# RelE toxin vs an antibody Fv: going through the edits one at a time

The target is the addiction module toxin RelE from Acidobacteriota.

Target sequence: MEIVWSPLARARLREIRAYIALDDPEAAERLATRLVAMVEALRLHPYLGRAGTEPGVRELVIGGTPYIVLYRVRGKRVTILTLQHGAQRKEP

Starting antibody, heavy chain (HC) and light chain (LC): VH: QVQLVQSGAEVKKPGASVKVSCKASGYSLTSSAIHWVRQAPGQGLEWIGEFNKGFDHTNYNEKFKSKATMTVDTSTNTAYMELSSLRSEDTAVYYCASPSYSLGSPAFAYWGQGTLVTVSS VL: DIQMTQSPSSLSASVGDRVTITCSASSSEGTVYWYQQKPGKAPKLLIYDDDTLASGVPSRFSGSGSGTDYTFTISSLQPEDIATYYCQQLDDDVRTFGQGTKVEIK

Folding the sequences together gives this model.
């Protein structure tokens, strides 16, 4: 499986790392490492994330954090669409 | 090196249960899912389901949802599949299988040697 | 509901022949894999992610296709290629095997 990071998802990761690093640089690196590792697990288990609200979009909750990876599976490609903070969303 | 070693052949009567084991070495069952596949004599392959202990993810083929129960013991790195209410049509070779991080694919790169379960009166 | 229709169910060919096996899926969104199984043995992965050759697999084996239609080819059949071949699709967290194709030498 091919993992493709959208430009938006890469920008969101940089923003999240920078935000956390203001208070705790080591926590920022631990989160980034954990997030990348969970995204890499999608190579073996592309359907780990739950179905999202939009058709074809899946949500991978990063355990122990409020962050959610939004992604799509199509053929042999997994596209990381964006990253969200769960508290910034008003959905059921 | 990665290896999946299964328990030995079982002979059971109809109505009994059987528990097949699959010991993994060379990787942790908390890092990748274990899958179960069956093959009745002279027949094709049939996916039963998957269990990923590390992500608490379970998914059964609907055909087997009330027949099979999958578990993992992380202390021994061993997967189990229990088949309940056995019938003669449950006679098959049962395989465990797993994807590989070295391939970076959901494909079943590793297979156990298979466990023959025979259900007869 | 995902179904894989594999064709033919069996074939007989001579050493050196080109062999073609097809799989058709009911869904166009999945990924396809090909396995070889010799009698009394566990299946062995040959092709993954539609068309990628697994490590150590001879280059005479290939996979192609997209959407619903997939093809597996042995460019020059060898005696050691006697086996049953299975396609498998993964789509929406469900795995479905084709019925298998038994390959024999004339």
């Amino acid at each position: 499986m091919e993992i493709v990071w959208s430009p938006l998802a890469r920008a969101r990761l940089r923003e999240i790392r920078a935000y956390i690093a203001l208070d705790d640089p080591e926590a920022a690196e631990r989160l980034a490492t954990r997030l990348v590792a969970m995204v890499e697990a999608l190579r073996l288990h592309p359907y780990l994330g739950r179905a999202g609200t939009e058709p074809g979009v899946r949500e991978l909750v990063i355990g122990g954090t409020p962050y959610i990876v939004l992604y799509r599976v199509r053929g042999k490609r997994v596209t990381i669409l964006t990253l969200q903070h769960g508290a910034q969303r008003k959905e059921p | 090196q990665v290896q999946l070693v299964q328990s030995g052949a079982e002979v059971k009567k109809p109505g009994a249960s059987v528990k097949v084991s699959c010991k993994a070495s060379g990787y942790s069952l908390t890092s990748s899912a274990i899958h179960w596949v069956r093959q009745a004599p002279g027949q094709g392959l049939e996916w039963i389901g998957e269990f990923n202990k590390g992500f608490d993810h379970t998914n059964y083929n609907e055909k087997f949802k009330s027949k099979a129960t999958m578990t993992v013991d992380t202390s021994t790195n061993t997967a189990y599949m229990e088949l309940s209410s056995l019938r003669s049509e449950d006679t098959a070779v049962y395989y465990c299988a797993s994807p590989s991080y070295s391939l970076g694919s959901p494909a079943f790169a590793y297979w156990g040697q298979g466990t023959l379960v025979t259900v007869s009166s | 509901d995902i179904q894989m229709t594999q064709s033919p169910s069996s074939l007989s060919a001579s050493v050196g022949d080109r062999v073609t096996i097809t799989c058709s899926a009911s869904s166009s969104e999945g990924t396809v894999y090909w396995y070889q199984q010799k009698p009394g043995k566990a299946p062995k992965l040959l092709i993954y992610d539609d068309d990628t050759l697994a490590s150590g697999v001879p280059s005479r084996f290939s996979g192609s296709g997209s959407g619903t239609d997939y093809t597996f080819t042995i460019s020059s059949l060898q005696p050691e290629d006697i086996a049953t071949y299975y396609c498998q699709q993964l789509d929406d967290d469900v795995r479905t095997f084709g019925q298998g194709t038994k390959v024999e030498i004339k």

Nothing here has been measured: the structures and the binding outcomes alike are computed predictions. Residues are numbered sequentially along each chain.

## Round 1: HC N52L

The baseline is the starting antibody, and the edit swaps N52 in CDR-H2 for leucine. The predicted effect is positive, so N52L is carried forward.

In the starting model, N52 sits at the edge of the contact area, with only marginal contact to the target's H45 and L48. L52 makes a proper contact with H45, a loop residue just after a target helix. A likely reason is that leucine's greasy side chain gains more from lying against the target here than asparagine's polar amide does.

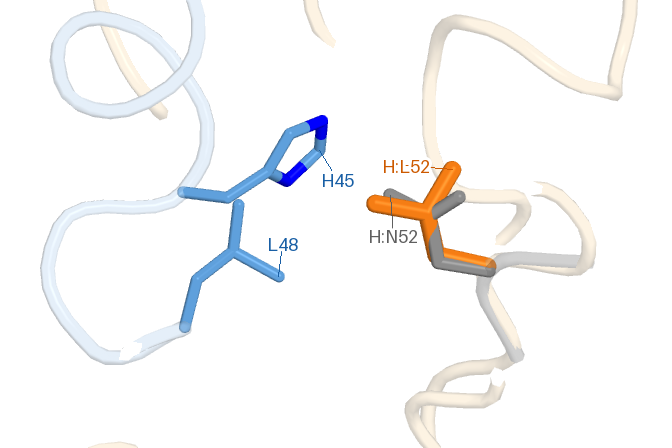
Close-up of HC N52L near target residues H45 and L48, with the old side chain in gray, the new one in orange and the target in blue. Dashes in these pictures mark polar contacts in a single prediction; some don't hold up in repeat predictions, and the text doesn't count them.

## Round 2: HC L52W

The same CDR-H2 position changes again, this time from the new leucine to tryptophan. L52W is predicted to bind worse than the baseline, which keeps L52.

The contact list alone would suggest otherwise. L52 touches only H45, while W52 reaches H45, A41 and L48 on the target. More contact doesn't bring a better prediction here. One possible reading is that tryptophan, being much larger, pays for those extra contacts with strain or crowding, though the contacts themselves don't show it.

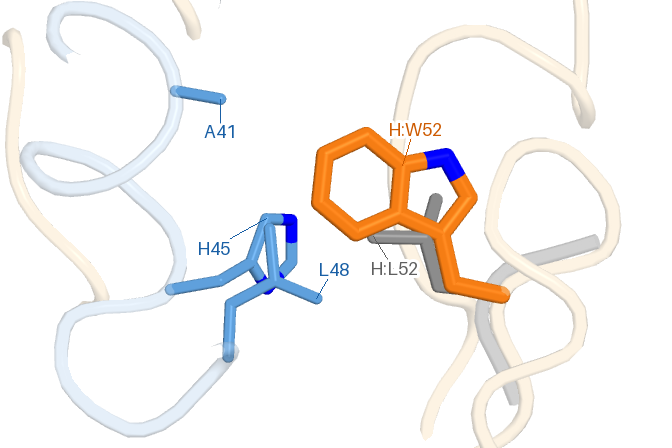
Close-up of HC L52W with target residues A41, H45 and L48.

## Round 3: HC H57Y

H57 is also in CDR-H2, and here it becomes tyrosine. The edit is predicted to be neutral, and the baseline keeps H57.

H57 rests against the target's L48. Y57 keeps that contact and adds a hydrogen bond from its side chain to the backbone of the target's Y47. On paper that is a gain, yet the prediction hardly moves. Perhaps the new bond only repays the cost of burying a polar hydroxyl, a common trade-off at interfaces.

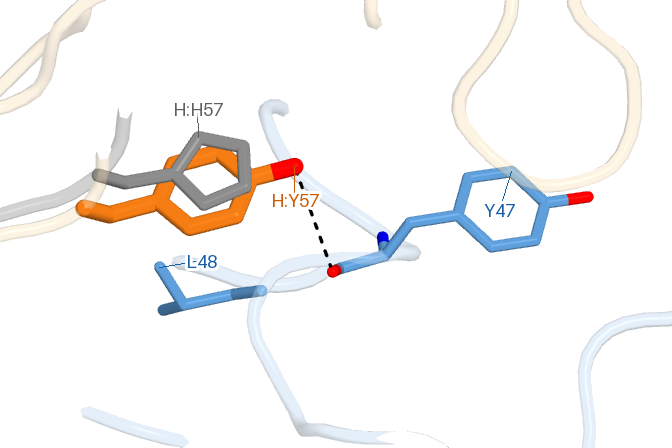
Close-up of HC H57Y with target residues Y47 and L48.

## Round 4: LC D93E

This edit moves to CDR-L3 and lengthens an acidic side chain by one carbon, from aspartate to glutamate. Predicted affinity is about the same, so D93 stays in the baseline.

D93 lies against the target's Y47. E93 keeps that contact and also reaches R58, a strand residue of the target, forming a salt bridge with it. A new salt bridge sounds valuable, but the neighboring LC D92 already pairs with R58 in the starting model. The second acid may therefore be largely redundant.

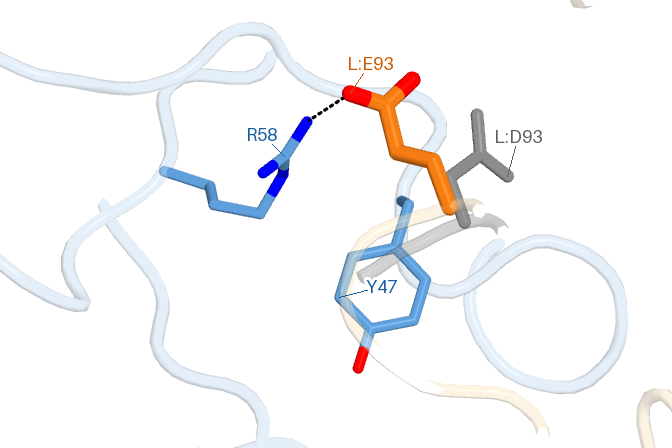
Close-up of LC D93E with target residues Y47 and R58.

## Round 5: HC S31D

S31 is in CDR-H1, and the edit gives it a negative charge. The predicted effect is neutral, and the baseline doesn't change.

The contacts fit that result. S31 has only a marginal contact with the target's H45, and D31 has no more than that. A side chain this far out on the rim probably has little to act on, whether it is charged or not.

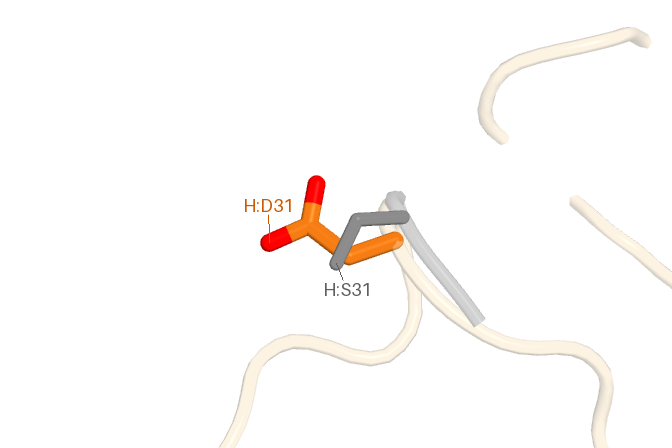
Close-up of HC S31D, where no target residue is close enough to be drawn.

## Round 6: HC S32V

One residue along in CDR-H1, a small polar serine becomes valine. S32V is predicted to be beneficial, and it joins N52L in the baseline.

S32 has only slight contact with the target's L44 and H45. V32 settles against L44, a leucine near the end of a target helix. The likely explanation is hydrophobic matching: a branched hydrocarbon side chain suits a leucine neighbor better than a serine hydroxyl does.

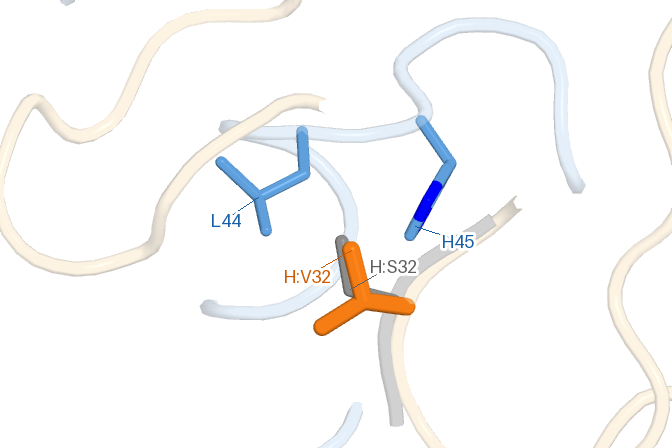
Close-up of HC S32V with target residues L44 and H45.

## Round 7: HC H57Y

This is the edit from round 3, now made on a baseline that carries both L52 and V32. It comes out neutral again, and H57 stays.

The contacts repeat as well. H57 touches the target's L48, and Y57 keeps that contact while its side chain hydrogen-bonds to the backbone of Y47. The V32 edit hasn't changed how this position behaves. Histidine and tyrosine look interchangeable here as far as the prediction can tell, and the extra hydrogen bond earns no visible credit.

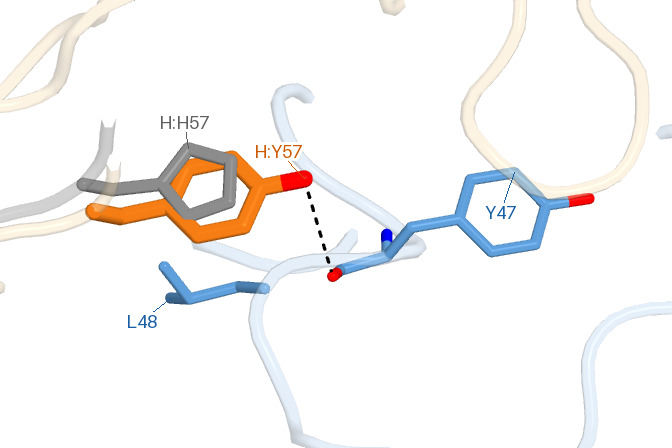
Close-up of HC H57Y, made on the newer baseline, with target residues Y47 and L48.

## Round 8: LC D93S

Back in CDR-L3, D93 loses its charge and becomes serine. Predicted affinity is essentially unchanged, and the baseline keeps D93.

Both the aspartate and the serine lie against the target's Y47, and the aspartate has no salt bridge to lose. That probably explains the tolerance. Together with D93E, the result suggests that charge at this position matters little to the prediction.

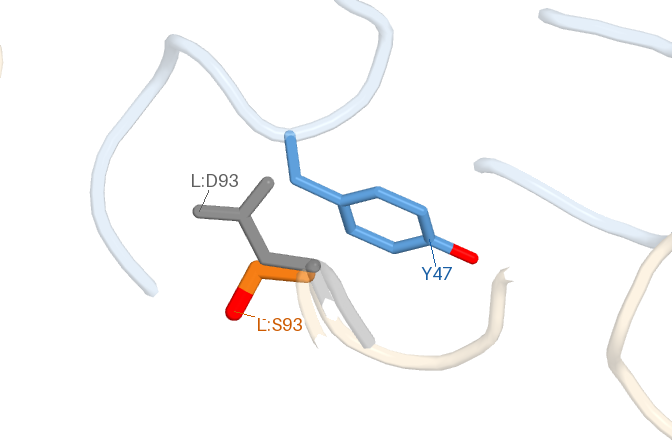
Close-up of LC D93S with target residue Y47.

## Round 9: HC A33Q

A33 sits in CDR-H1 beside V32, and the edit replaces its tiny methyl group with a long polar side chain. A33Q is predicted to be deleterious, so the baseline keeps A33.

The main job of A33 is done by its backbone, which hydrogen-bonds to the target's H45. Q33 keeps that bond, and its side chain also touches H45. The losses are elsewhere, in CDR-H3: HC Y101 no longer touches the target's A41, and HC P106 no longer touches L44. The bulkier side chain may be pushing its surroundings slightly out of place, at the expense of hydrophobic contacts.

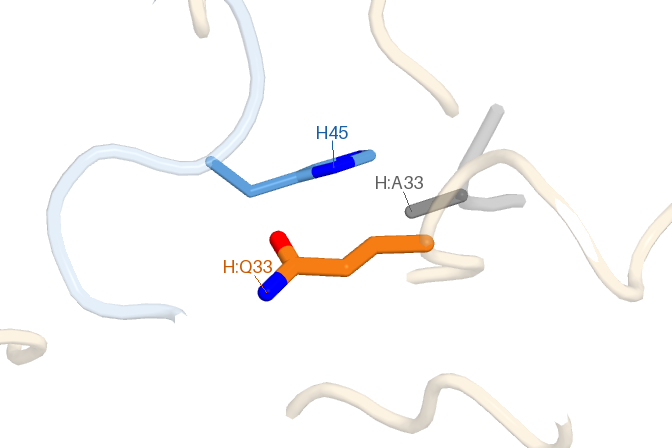
Close-up of HC A33Q with target residue H45.

## Round 10: HC A33H with LC T31S

Two edits arrive together: A33 in CDR-H1 becomes histidine, and T31 in CDR-L1 becomes serine. The pair is predicted to bind far worse, and neither edit is kept.

In the baseline, A33 supplies its backbone hydrogen bond to the target's H45, while the T31 side chain hydrogen-bonds to the backbone of G75 and K76 in a target loop. For the double variant, the modelling doesn't settle on a trustworthy complex, so there are no new contacts to compare. The two edits can't be separated either. Histidine is far bulkier than alanine, which could be a problem at a position where glutamine also fares worse, but the serine may share the blame.

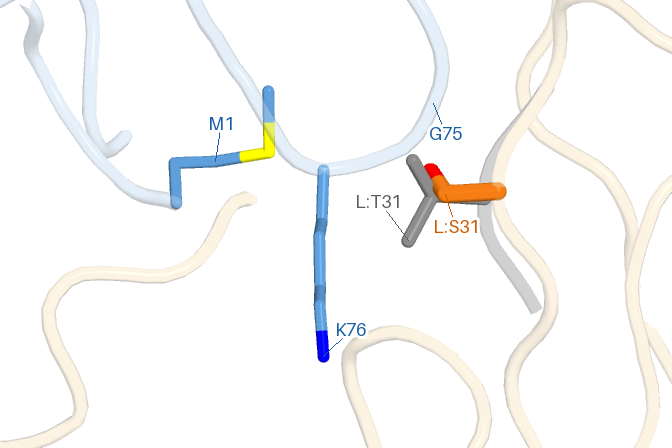
Close-up of LC T31S, one of the two edits in this round, with target residues M1, G75 and K76.

## Round 11: LC T31V

Here T31 changes alone, to valine, which has nearly the same shape but carries a methyl group in place of the hydroxyl. The predicted effect is positive, and V31 enters the baseline alongside L52 and V32.

This swap gives something up. The T31 side chain hydrogen-bonds to the backbone of the target's G75 and K76, and valine can't do that. V31 lies against the same two residues instead. A plausible inference is that nonpolar contact, without the cost of burying a hydroxyl, is worth more here than the hydrogen bonds.

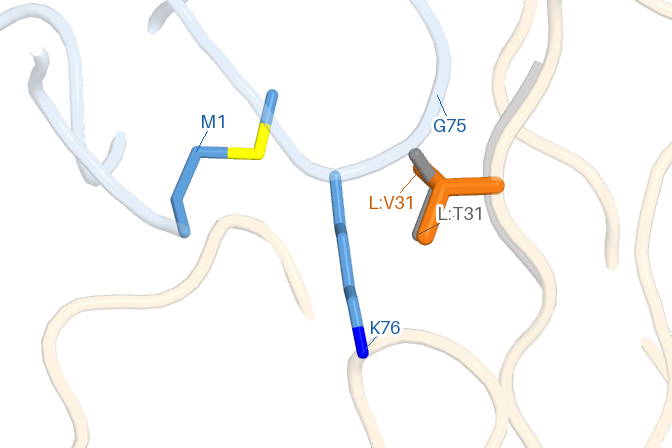
Close-up of LC T31V with target residues M1, G75 and K76.

## Round 12: LC L90H

L90 is in CDR-L3, and the edit exchanges its greasy side chain for a polar aromatic ring. L90H is predicted to bind worse, and leucine stays.

Contact doesn't account for this. L90 touches the target's Y47 in the baseline model, and H90 touches both Y47 and P46. The difference may lie in polarity: histidine is costlier to bury than leucine, and P46 and Y47 offer a largely nonpolar surface.

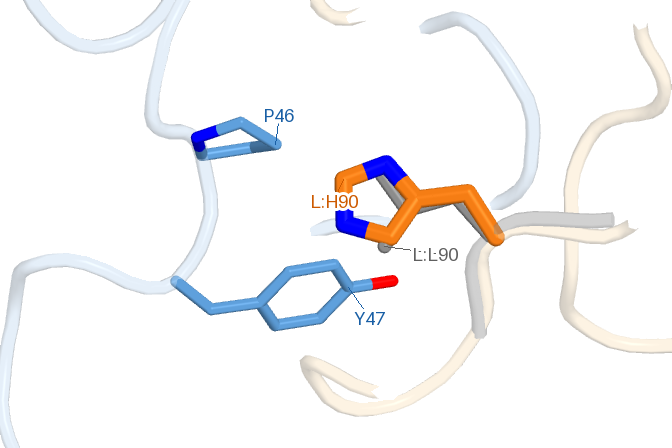
Close-up of LC L90H with target residues P46 and Y47.

## Round 13: LC D93S

The edit from round 8 returns, now on a baseline that includes V31. It is again predicted to be neutral, and D93 stays.

As before, aspartate and serine both rest against the target's Y47, and nothing else in the contacts changes. The V31 edit in CDR-L1 doesn't alter the tolerance at this CDR-L3 position.

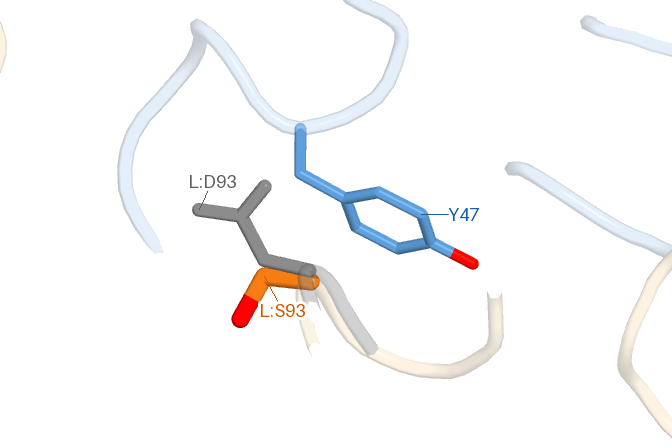
Close-up of LC D93S, made on the newer baseline, with target residue Y47.

## Round 14: HC P106F

P106 belongs to CDR-H3, and the edit puts a large aromatic ring in place of the compact proline. Predicted affinity is far lower, so P106 remains.

P106 is one of the busiest residues in the baseline model, touching M1, R43, L44 and P46 of the target. With F106, the predicted complex is too uncertain for its contacts to be read. Since proline is already surrounded by target residues, the simplest guess is that there isn't room for a ring of this size.

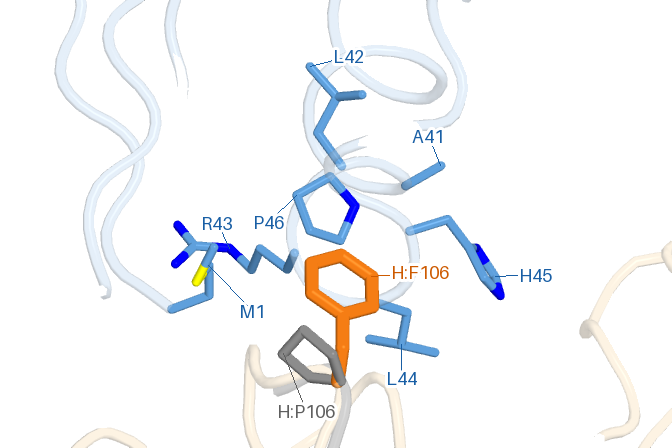
Close-up of HC P106F, with the variant laid onto the earlier design's pose, near target residues M1, R43, L44 and P46.

## Round 15: HC P106W

The same proline is now replaced by tryptophan, which is larger still. This edit is also predicted to be strongly deleterious, and the baseline is unchanged.

The starting contacts are the same four, M1, R43, L44 and P46, and once more the model gives no reliable placement for the variant. Two bulky aromatics with the same result fit the idea that size is the problem. Proline's rigid backbone could matter too, and these two edits can't separate the explanations.

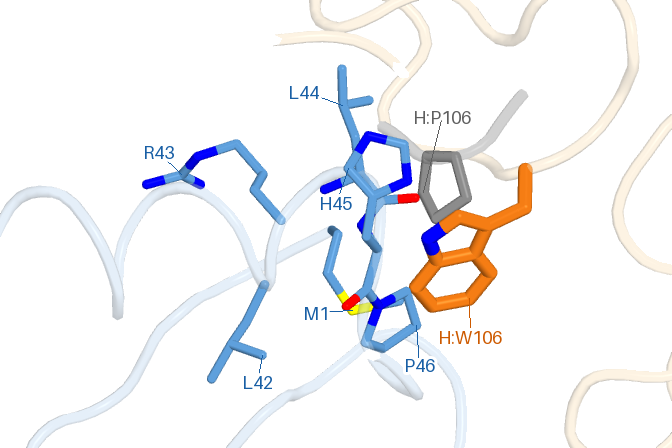
Close-up of HC P106W with target residues M1, R43, L44 and P46.

## Round 16: LC E29D

In CDR-L1, glutamate 29 is shortened by one carbon to aspartate. The predicted effect is neutral, and E29 stays.

E29 meets the target through its backbone, which hydrogen-bonds to the backbone of G75. D29 makes the same bond. The side chain has no listed contact before or after the edit, so trimming it while keeping its charge would be expected to change little.

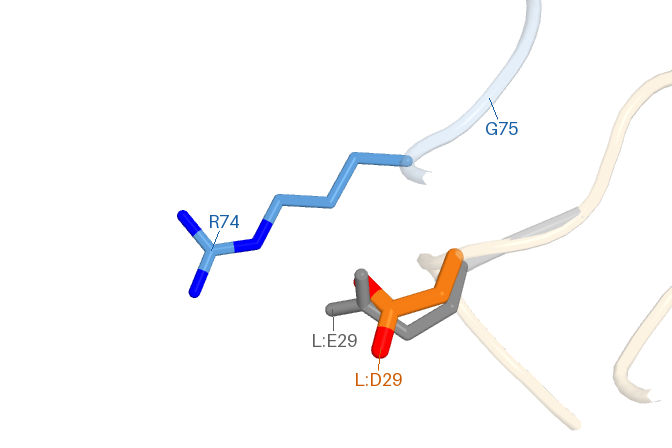
Close-up of LC E29D with target residues R74 and G75.

## Round 17: LC D91Y with LC D93S

Two CDR-L3 edits are made together: D91 becomes tyrosine and D93 becomes serine. The pair is predicted to be beneficial, and both edits join the baseline.

The direct contacts hardly explain it. D91 only grazes the target's Y47, and so does Y91. S93 keeps the contact with Y47 that D93 has. The one gain is next door, where LC L90 now touches P46 as well as Y47. D93S is neutral by itself on this very baseline, so the improvement seems to need D91Y, either alone or in combination with the serine. D91Y isn't tested by itself, so that question stays open.

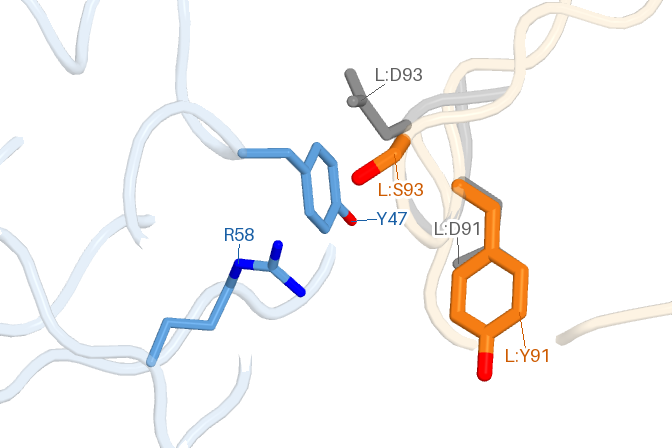
Close-up of LC D91Y and LC D93S with target residues Y47 and R58.

## Round 18: HC F55D

F55, in CDR-H2, changes from a large aromatic to a small, charged aspartate. F55D is predicted to bind far worse, and F55 stays in the baseline.

F55 lies against M38 and L48 of the target, both hydrophobic. With D55, the model places the antibody differently: D55 forms a salt bridge with the target's R12 and touches Y19 and H85, none of which belongs to the baseline site. A negative charge is a poor match for M38 and L48, which may be why the original placement is no longer preferred.

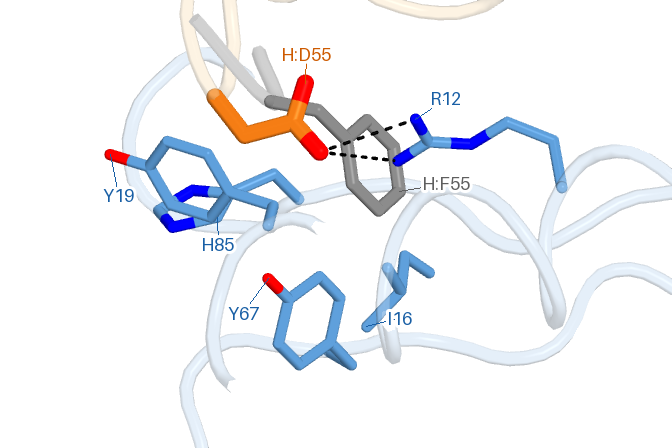
Close-up of HC F55D, with the old binder laid onto the new pose, near target residues R12, Y19 and H85.

## The final design

The best design is the baseline left standing after round 18. It carries HC S32V and N52L, and LC T31V, D91Y and D93S. It is predicted to bind far better than the starting antibody.

Final sequence: VH: QVQLVQSGAEVKKPGASVKVSCKASGYSLTSVAIHWVRQAPGQGLEWIGEFLKGFDHTNYNEKFKSKATMTVDTSTNTAYMELSSLRSEDTAVYYCASPSYSLGSPAFAYWGQGTLVTVSS VL: DIQMTQSPSSLSASVGDRVTITCSASSSEGVVYWYQQKPGKAPKLLIYDDDTLASGVPSRFSGSGSGTDYTFTISSLQPEDIATYYCQQLYDSVRTFGQGTKVEIK

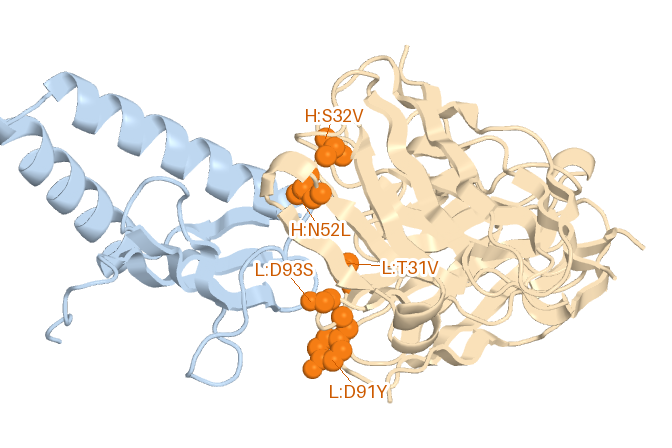
The whole final complex, with the target in pale blue, the binder in pale orange and the side chains that differ from the start shown as orange spheres.

## What this target wants from a binder

The predictions favor nonpolar side chains over much of this site. On the heavy chain, F55 covers M38 and L48, L52 meets H45, V32 meets L44, and P106 sits among M1, R43, L44 and P46. On the light chain, V31 lies against G75 and K76, while L90 covers P46 and Y47. Replacing a polar residue with a medium-sized nonpolar one is predicted to help at HC 32, HC 52 and LC 31.

Size matters as much as greasiness. At HC 52, leucine is favored over both asparagine and tryptophan. At HC 106, proline is strongly favored over phenylalanine and tryptophan. HC 33 seems to want something small: glutamine is predicted to be worse, and histidine is part of a far worse pair, though that result is shared with LC T31S.

Some positions leave more freedom. HC 57 accepts histidine or tyrosine, LC 93 accepts aspartate, glutamate or serine, and LC 29 accepts glutamate or aspartate while its backbone bonds to G75. HC 31 also tolerates a charge, apparently because it has so little contact with the target. Tyrosine at LC 91 is promising, but it has only been seen together with serine at LC 93.

Charge has its place where the target offers a partner. In the final model, LC D51 pairs with K76 and LC D92 pairs with R58. Neither is varied here, so keeping them is a sensible default rather than a tested lesson.

The things to avoid are a charge in place of HC F55, a polar ring in place of LC L90, and large aromatics at HC 52 or HC 106. It also pays not to judge an edit by its contacts alone: L52W and L90H both add contacts and are predicted to be worse, while T31V gives up hydrogen bonds and is predicted to be better.